A binder for this site has to pair with an exposed strand backbone, cover the nonpolar side chains beside it, and accommodate a rim that carries both acidic and basic groups. The site belongs to an RCK N-terminal domain-containing protein from Bacteroidota, and the binder is a nanobody (VHH). All structures and effects on binding described here come from computational prediction, and none is measured.

Target sequence: MKKFEILLVVKSTAPVIEKLKNHNNINIHLANDEEQAIDQMSARNIDIIVYEGSADFSLRNKLKSLKTILRPDAEIVEYDERNLNALPDDLKMAMEKINSKYDGMPKFFEGPELD

Starting nanobody: QVQLQESGGGLVQAGDSLRLSCAASGRTDNLLTMGWFRQAPGKEREFVAGINLYDGNTHYADFVKGRFTISRDNVKNTVYLQMNSLKPEDTAVYYCAAAAYYKISESPEEYDYWGQGTQVTVSS

In silico complex, binder last:
């Protein structure tokens, strides 16, 4: 079973980690700001970026740009602290979207990650 | 952006104890795990012990057999390895490692940051 690499870009980590830590199909990575997010996306094969919806608008826009440059195949999931119970379903939807990109596709020679 | 500095290594006799320290500095606020690895000459780097900085859980390699204890100082961003009943086969360079990754891993490739290592030599 594929394990998904999840980057959490959140200010309050404890509630999110507690919600996700017992799911055996994910691996959790943490960043607290843009610089750490760059470091993690550059060093790790991040599948899903989770950011807090109440986060700084500047960080939100920067994460979307960074995803496009560093991990274009990654999905972004917005976390809302007032609706934490929705996060696992939102992650499942993102995982299904990622899986559908590769189902039935031939694994021939692939060029650069940029189109 | 994270620096790890090991200390406490040295030359000791079999049966002795040593305490290794690893001080983390820089942007440490996203670190979730820290651990110790060792590498003897001609061998691959192997896991010794790890600690989850979030919940305090620890994990040890089988060869430790209760002789080593990993711990941390909540205030100083410092992790320790207490090594008791040392054997000549414990002779190695001991490396501190850290990751922004939640699970304690025995795989070196899962760690983002590494110290330069401290030599432990155990004579018979």
């Amino acid at each position: 079973m594929k394990k998904f690499e999840i980057l959490l870009v959140v200010k309050s980590t404890a509630p999110v980690i507690e919600k996700l830590k017992n799911h055996n199909n994910i691996n959790i990575h943490l960043a607290n700001d843009e610089e750490q997010a760059i470091d993690q996306m550059s060093a790790r094969n991040i599948d899903i970026i989770v950011y807090e919806g109440s986060a700084d608008f500047s960080l939100r826009n920067k994460l979307k740009s960074l995803k496009t440059i560093l991990r274009p195949d990654a999905e972004i999931v917005e976390y809302d602290e007032r609706n934490l119970n929705a996060l696992p379903d939102d992650l499942k939807m993102a995982m299904e979207k990622i899986n559908s990109k590769y189902d039935g596709m031939p694994k021939f020679f692939e060029g650069p990650e940029l189109d | 952006q994270v620096q790890l500095q090991e200390s406490g290594g040295g030359l000791v006799q079999a049966g002795d104890s040593l305490r290794l320290s690893c001080a983390a500095s820089g942007r440490t606020d996203n670190l979730l795990t820290m651990g110790w690895f060792r590498q003897a000459p001609g061998k691959e780097r192997e896991f010794v012990a790890g600690i989850n900085l979030y919940d305090g859980n620890t994990h040890y390699a089988d060869f430790v057999k209760g002789r080593f204890t990993i711990s941390r100082d909540n205030v100083k961003n410092t992790v320790y390895l207490q090594m008791n009943s040392l054997k000549p086969e414990d002779t190695a360079v001991y490396y501190c490692a850290a990751a922004a990754y939640y699970k304690i891993s025995e795989s070196p490739e899962e760690y983002d940051y590494w110290g330069q290592g401290t030599q432990v030599t155990v004579s018979s």

Numbering runs sequentially along each chain and follows no antibody scheme. Target residues are always marked as such, and all others are the nanobody's.

At the start, Ala100 and Tyr102 of CDR3 pair backbone to backbone with target Leu30 and Ile28, while the later part of that loop meets target Arg44. CDR1 gathers around target Leu30 and Gln36, and Tyr54 of CDR2 rests on a target helix. Each variant is built from and compared with the reference, meaning the best design so far.

## Variant 1: positions 101, 111 and 112

Next to the starting design, the variant with Tyr101→Leu, Tyr111→Gln and Asp112→His is predicted to bind the target better. All three lie in CDR3. Leu101 gives up a hydrogen bond to target Asn27 but still lies against target Asn27 and His29, and Gln111 keeps the backbone hydrogen bond to target Arg44. His112 trades a salt bridge with that arginine for close packing and hydrogen bonds to target Gln40 and Arg44. Elsewhere, Asp29 loses its bonds to target Asn32.

The histidine's broader contact may help, but no replacement can be credited separately. All three enter the reference.

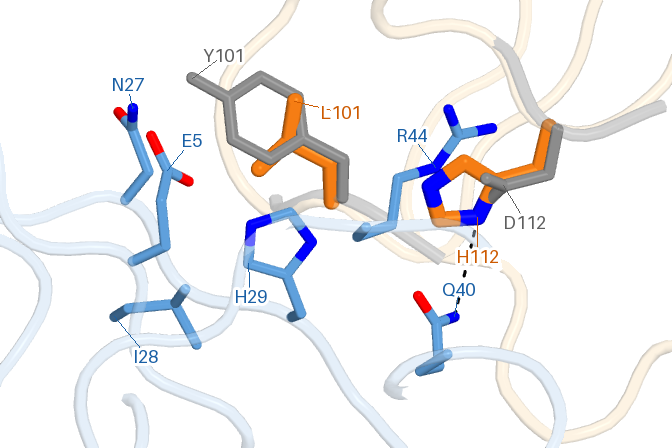
Tyr101→Leu and Asp112→His near target Asn27, His29, Gln40 and Arg44, with old side chains gray, new ones orange and target residues blue. Dashes in these pictures mark polar contacts in a single prediction; the discussion ignores those that don't recur across predictions.

## Variant 2: position 110

Predicted binding by the Glu110→Arg variant trails that of the reference by a wide margin. The CDR3 glutamate has no consistent partner on the target, yet with arginine the nanobody cannot be placed reliably. The contacts do not explain the loss, and the reference stands.

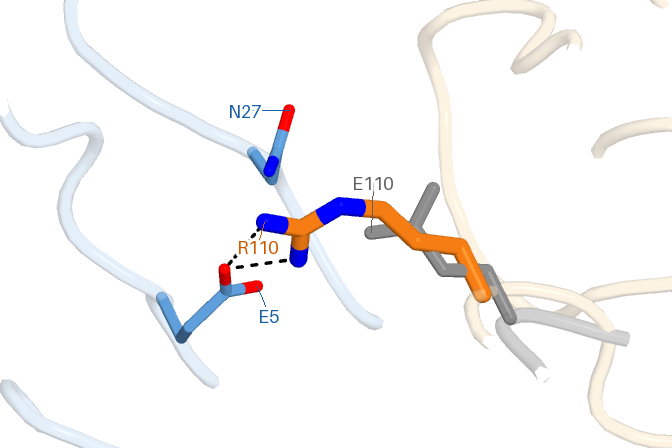
Glu110→Arg with target Glu5 and Asn27.

## Variant 3: positions 103 and 110

Carrying Lys103→Leu and Glu110→Leu, the binder is expected to attach less firmly. Lys103 in CDR3 sits near the like charge of target Lys3, but it also lies along target Asn27 and hydrogen-bonds to it. Leucine removes both the charge and the bond, and only grazes this patch. Position 110 makes no lasting contact before or after. The lost polar contact is a plausible cause, though the two replacements are not separated.

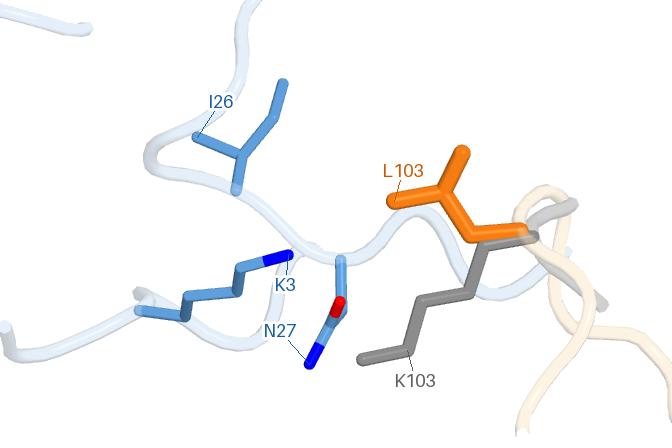
Lys103→Leu beside target Lys3, Ile26 and Asn27.

## Variant 4: position 100

Next to the reference, the Ala100→Leu variant is predicted to bind far worse. The backbone pairing with target Leu30 survives, and the larger side chain now touches target Leu30 and Gln36. CDR1, however, loses contacts: Arg27 gives up its salt bridge to target Glu35 and its packing against target Gln36, and Asp29 no longer bonds to that glutamine. Bulk here probably intrudes on space that CDR1 needs.

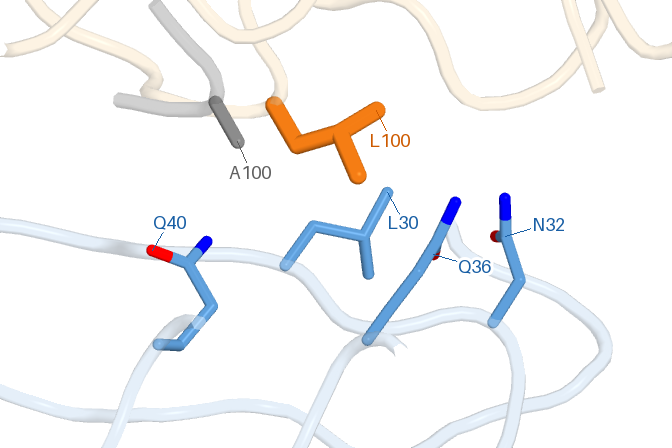
Ala100→Leu among target Leu30, Asn32, Gln36 and Gln40.

## Variant 5: position 112

Computed binding by the His112→Leu variant falls far behind that of the reference. Histidine lies against target Arg44 and hydrogen-bonds to it and to target Gln40. A leucine side chain can make neither bond, and no dependable binding arrangement emerges. This suggests that this corner of the target needs a polar partner.

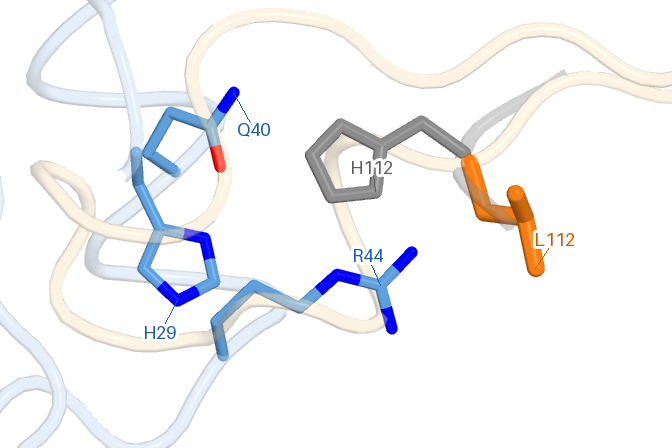
His112→Leu, laid onto the reference's pose, with target His29, Gln40 and Arg44.

## Variant 6: positions 32 and 102

With Leu32→Trp and Tyr102→Phe, the binder is expected to hold the target much less firmly. Trp32 in CDR1 covers target Ile17 and Leu30, as leucine does. Phe102 keeps the ring's contacts with target Ile17, Lys21 and Ile28 and adds target Leu8, but the backbone pairing with target Ile28 disappears. Tyr54 also leaves target Ile17, and Gln111 loses its bond to target Arg44.

New hydrogen bonds from Glu110 to target Asn27 and from His112 to target His29 do not compensate. Since the lost pairing involves backbone atoms, the loop has probably shifted, and either replacement could be responsible.

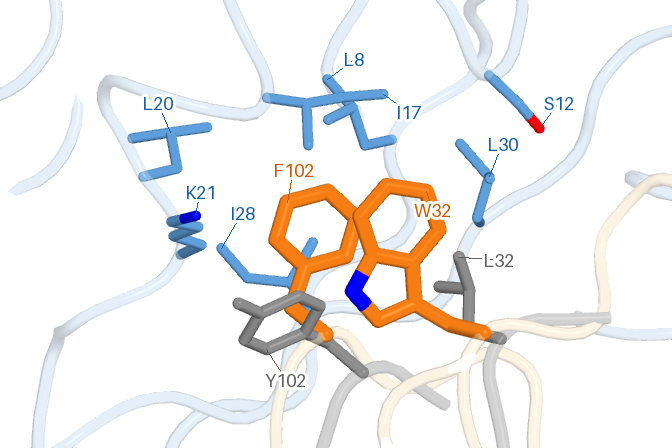
Leu32→Trp and Tyr102→Phe with target Leu8, Ile17, Lys21, Ile28 and Leu30.

## Variant 7: position 102

Compared with the reference, the Tyr102→Lys variant is modelled as binding far worse. Tyrosine fills the space between target Ile17, Lys21 and Ile28, where helix meets strand, whereas the lysine variant finds no convincing position on the target. A flexible cation is probably a poor substitute for a ring on a largely nonpolar patch that already has a lysine at its edge.

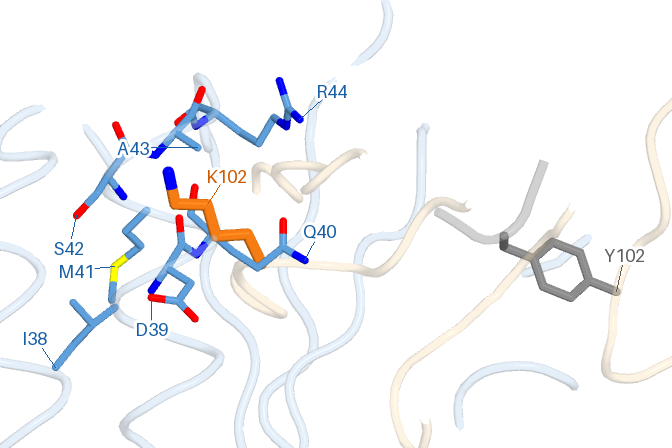
Tyr102→Lys, laid onto the reference's pose, with target residues Ile38 through Arg44.

## Variant 8: positions 30 and 101

Predicted binding with Asn30→Tyr and Leu101→Glu lags far behind that of the reference. Asn30 in CDR1 hydrogen-bonds to the backbone of target Leu30 and to target Gln36; tyrosine touches both residues but bonds to neither. Glu101 gains a salt bridge to target Arg44 while leaving target Asn27. The bonds from Asp29 to target Gln36 and from Gln111 to target Arg44 also go. Losing the small, well-placed amide may be costly, but the glutamate could share the blame.

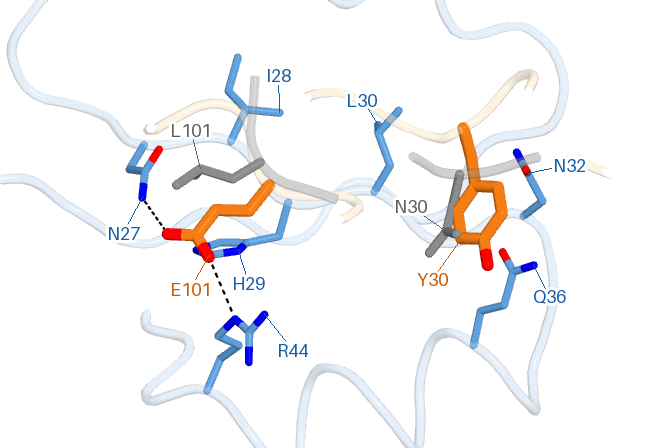
Asn30→Tyr and Leu101→Glu with target Asn27, His29, Leu30, Gln36 and Arg44.

## Variant 9: position 101

Carrying Leu101→Ala, the binder is expected to attach about as firmly as the reference. Alanine still touches target His29 but no longer reaches target Asn27. Meanwhile Asp29 recovers its bonds to target Asn32, and the Lys103 backbone bonds to target Asn27. These gains may offset the smaller contact, so a large side chain seems unnecessary here. The reference keeps leucine.

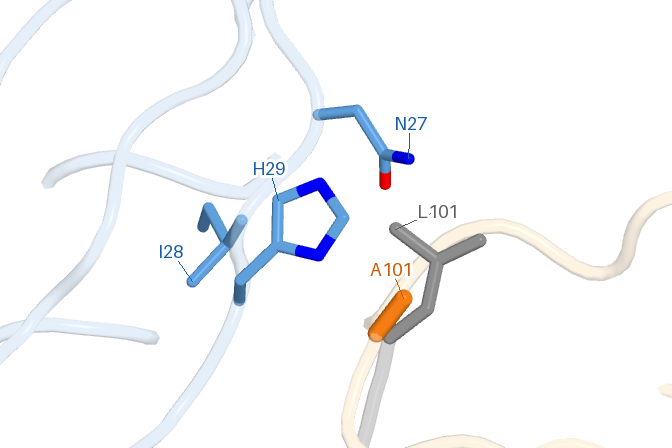
Leu101→Ala over target Asn27, Ile28 and His29.

## Variant 10: position 103

Next to the reference, the Lys103→Gln variant is predicted to bind better. Glutamine stays against target Asn27, removes the positive charge near target Lys3, and exchanges the bond to target Asn27 for hydrogen bonds to the backbone of target Ile26 and Ile28. Leucine in variant 3 also removes the charge, so the amide's ability to bond with the strand probably matters, although that variant has a second replacement. Gln103 is carried forward.

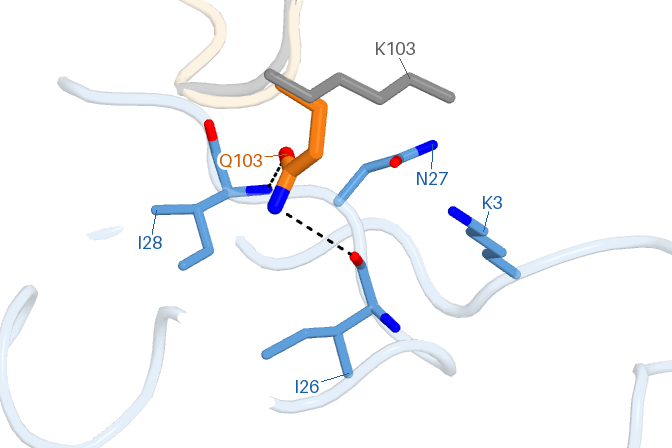
Lys103→Gln beside target Lys3, Ile26, Asn27 and Ile28.

## Variant 11: position 111

Computed binding by the Gln111→Leu variant resembles that of the reference. Glutamine bonds to target Arg44 through its backbone, while leucine makes only glancing contact with that residue. Neither the bond nor the glutamine side chain seems to contribute much, and the reference is unchanged.

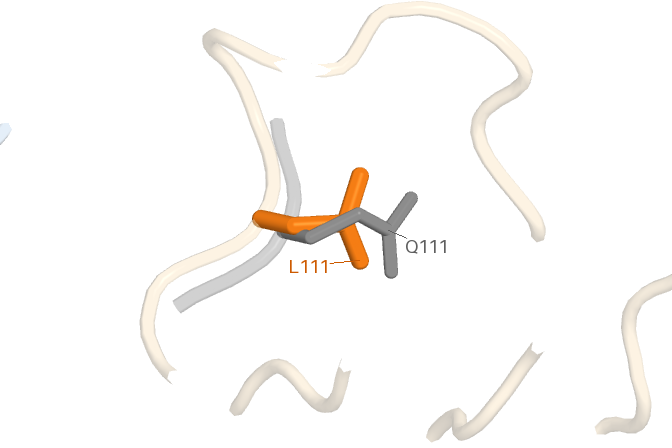
Gln111→Leu, with no target residue near enough to be drawn.

## Variant 12: positions 110 and 111

Carrying Glu110→Arg and Gln111→Tyr, the binder is expected to attach more firmly. In the current reference, Glu110 lies near the like charge of target Glu5, and arginine turns that encounter into a salt bridge. Tyr111 restores the starting residue and only brushes target Arg44, without the backbone bond.

The charge reversal is an attractive explanation, but the same arginine fares very badly in variant 2, alongside Lys103 and Gln111. Its value therefore appears to depend on Gln103, Tyr111 or both. Both replacements join the reference.

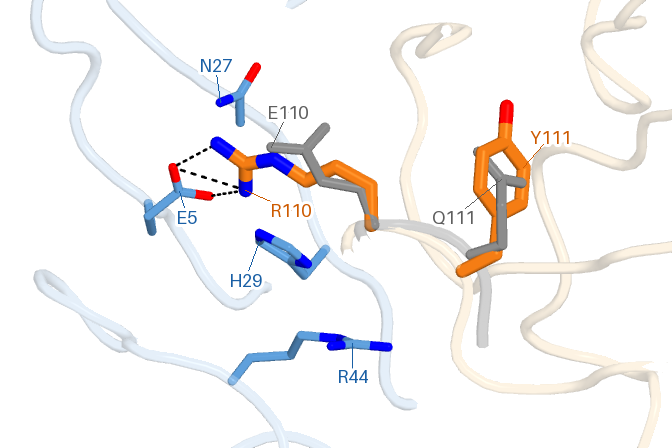
Glu110→Arg and Gln111→Tyr with target Glu5, Asn27, His29 and Arg44.

## Variant 13: positions 29, 54 and 101

Against the new reference, the variant with Asp29→Gly, Tyr54→Leu and Leu101→Phe is predicted to bind far worse. Glycine loses the hydrogen bond to target Gln36, as does nearby Arg27. Leu54 retains contact with target Ile17 but gives up target Ala14 and the hydrogen bond to target Glu18. Phe101 touches the same residues as leucine, while Gln103 slips off target Asn27. Asn30 gains a backbone bond to target Asn32, but losses across all three loops probably outweigh it.

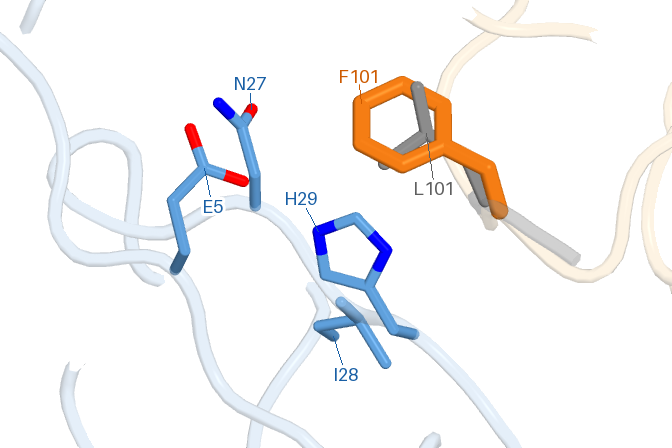
Leu101→Phe in the triple variant, with target Glu5, Asn27, Ile28 and His29.

## Variant 14: position 101

Modelled binding with Leu101→Phe alone trails that of the reference. The ring meets target Asn27 and His29 just as leucine does, and the differences lie elsewhere. Asp29 gains contact with target Asn32 and Arg110 with target Arg44, but Tyr54 leaves target Ala14 and Tyr102 leaves target Ile17. The ring may tilt the nanobody away from the helix. The milder loss suggests that the replacements at 29 or 54 add to the damage in variant 13.

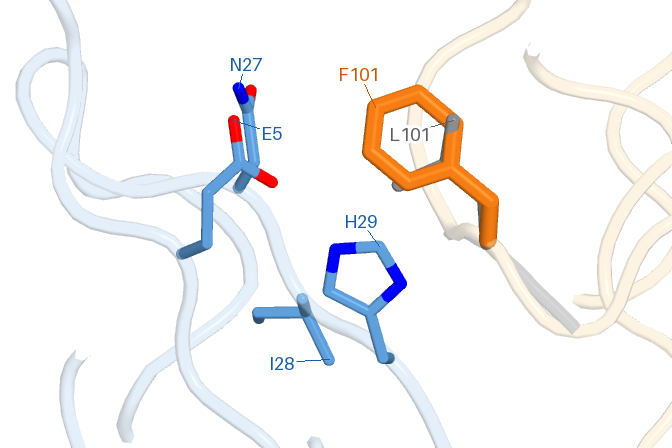
Leu101→Phe alone, with target Glu5, Asn27, Ile28 and His29.

## Variant 15: positions 32 and 110

With Leu32→Ile and Arg110→Tyr, the binder is expected to attach less firmly. Isoleucine, branched closer to the backbone, keeps target Leu30 but misses target Ile17. Tyr110 hydrogen-bonds to target Glu5 and Asn27 and rests against target Glu5 and His29, but cannot form the salt bridge. Asp29 gains bonds to target Asn32, and Arg27 loses one to target Gln36. Either the missing charge pair or the reduced nonpolar cover could account for the result.

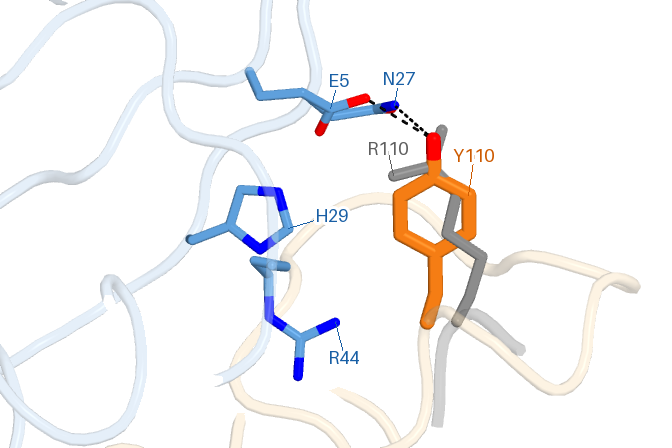
Arg110→Tyr with target Glu5, Asn27, His29 and Arg44.

## Variant 16: positions 29 and 100

Next to the reference, the variant with Asp29→His and Ala100→Phe is predicted to bind far worse. The nanobody's His29 makes a backbone bond to target Asn32 in place of the aspartate's bond to target Gln36. Phe100 keeps its backbone pairing but gains no packing. Arg27 loses its bond to target Gln36, and Asn30 its bond to the backbone of target Leu30. This echoes the CDR1 disturbance in variant 4, though the histidine may also contribute.

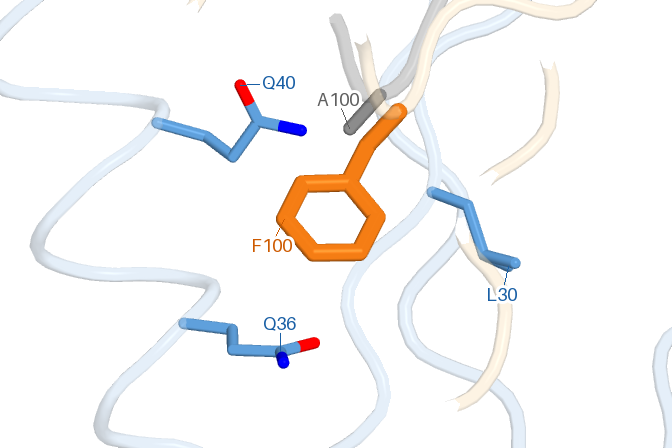
Ala100→Phe beside target Leu30, Gln36 and Gln40.

## Variant 17: positions 29, 100 and 111

Computed binding with Asp29→Ser, Ala100→Thr and Tyr111→Asp falls far short of that of the reference. There, these positions supply a bond to target Gln36, the pairing with target Leu30 and a light touch on target Arg44. The variant yields no trustworthy complex, so its contacts cannot identify a cause. Crowding by the branched threonine would fit the other results at position 100.

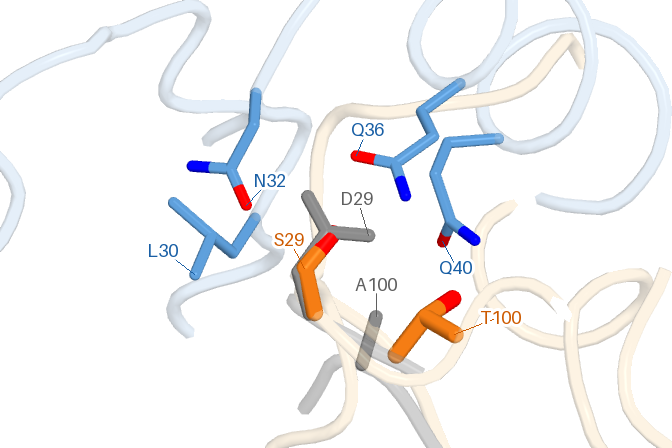
Ala100→Thr and Asp29→Ser, laid onto the reference's pose, with target Leu30, Asn32, Gln36 and Gln40.

## Variant 18: position 32

Carrying Leu32→Tyr, the binder is expected to attach less firmly. Tyrosine stays on target Leu30 and hydrogen-bonds to target Thr13, but no longer covers target Ile17. Asp29 gains bonds to target Asn32 and Ala100 gains one to target Gln40, while Arg27 loses its bond to target Gln36. The added polar contacts seem worth less than leucine's fit between two nonpolar side chains.

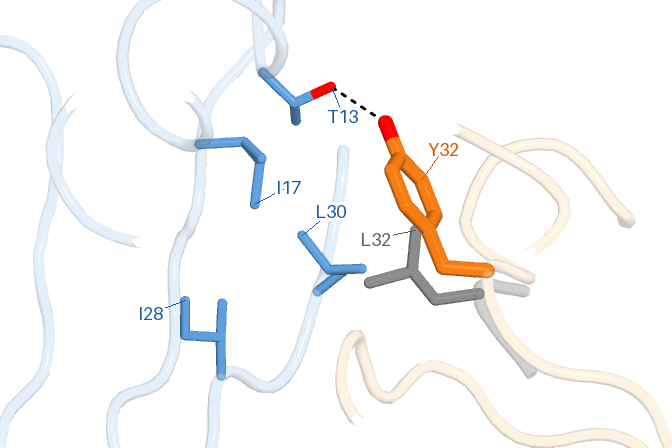
Leu32→Tyr with target Thr13, Ile17, Ile28 and Leu30.

## What this target wants

The best design is variant 12, which has a confidently modelled interface and is predicted to bind far better than the start. It carries Tyr101→Leu, Lys103→Gln, Glu110→Arg and Asp112→His, with position 111 back at tyrosine.

Final nanobody: QVQLQESGGGLVQAGDSLRLSCAASGRTDNLLTMGWFRQAPGKEREFVAGINLYDGNTHYADFVKGRFTISRDNVKNTVYLQMNSLKPEDTAVYYCAAAALYQISESPERYHYWGQGTQVTVSS

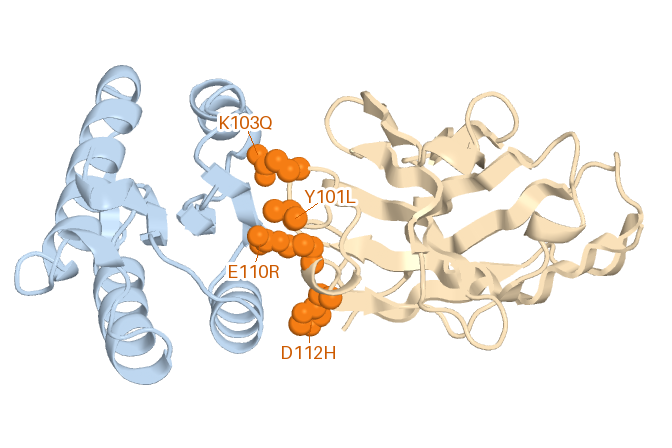
The whole final complex, with the target pale blue, the nanobody pale orange and side chains that differ from the start as orange spheres.

The predictions favor a CDR3 that runs closely along the target strand. That means a small alanine at 100, tyrosine at 102 between helix and strand, and a neutral amide at 103 to bond with the target backbone. Leucine or alanine serves at 101, and position 111 appears more permissive. At the rim, they favor a polar residue such as histidine at 112 against target Arg44, and arginine at 110 opposite target Glu5, the latter supported only in the company of Gln103 and Tyr111.

In the other loops, the favored design keeps Arg27 paired with target Asp33 and Glu35, Asp29 and Asn30 bonded to target Gln36, Leu32 across target Ile17 and Leu30, and Tyr54 on the helix. Of these, only Leu32 is tested on its own.

The predictions argue against bulk at 100, aromatic rings at 32, phenylalanine at 101, lysine at 102 or 103, and leucine in place of the polar group at 112. A new contact is best judged together with what it displaces in the neighbouring loops.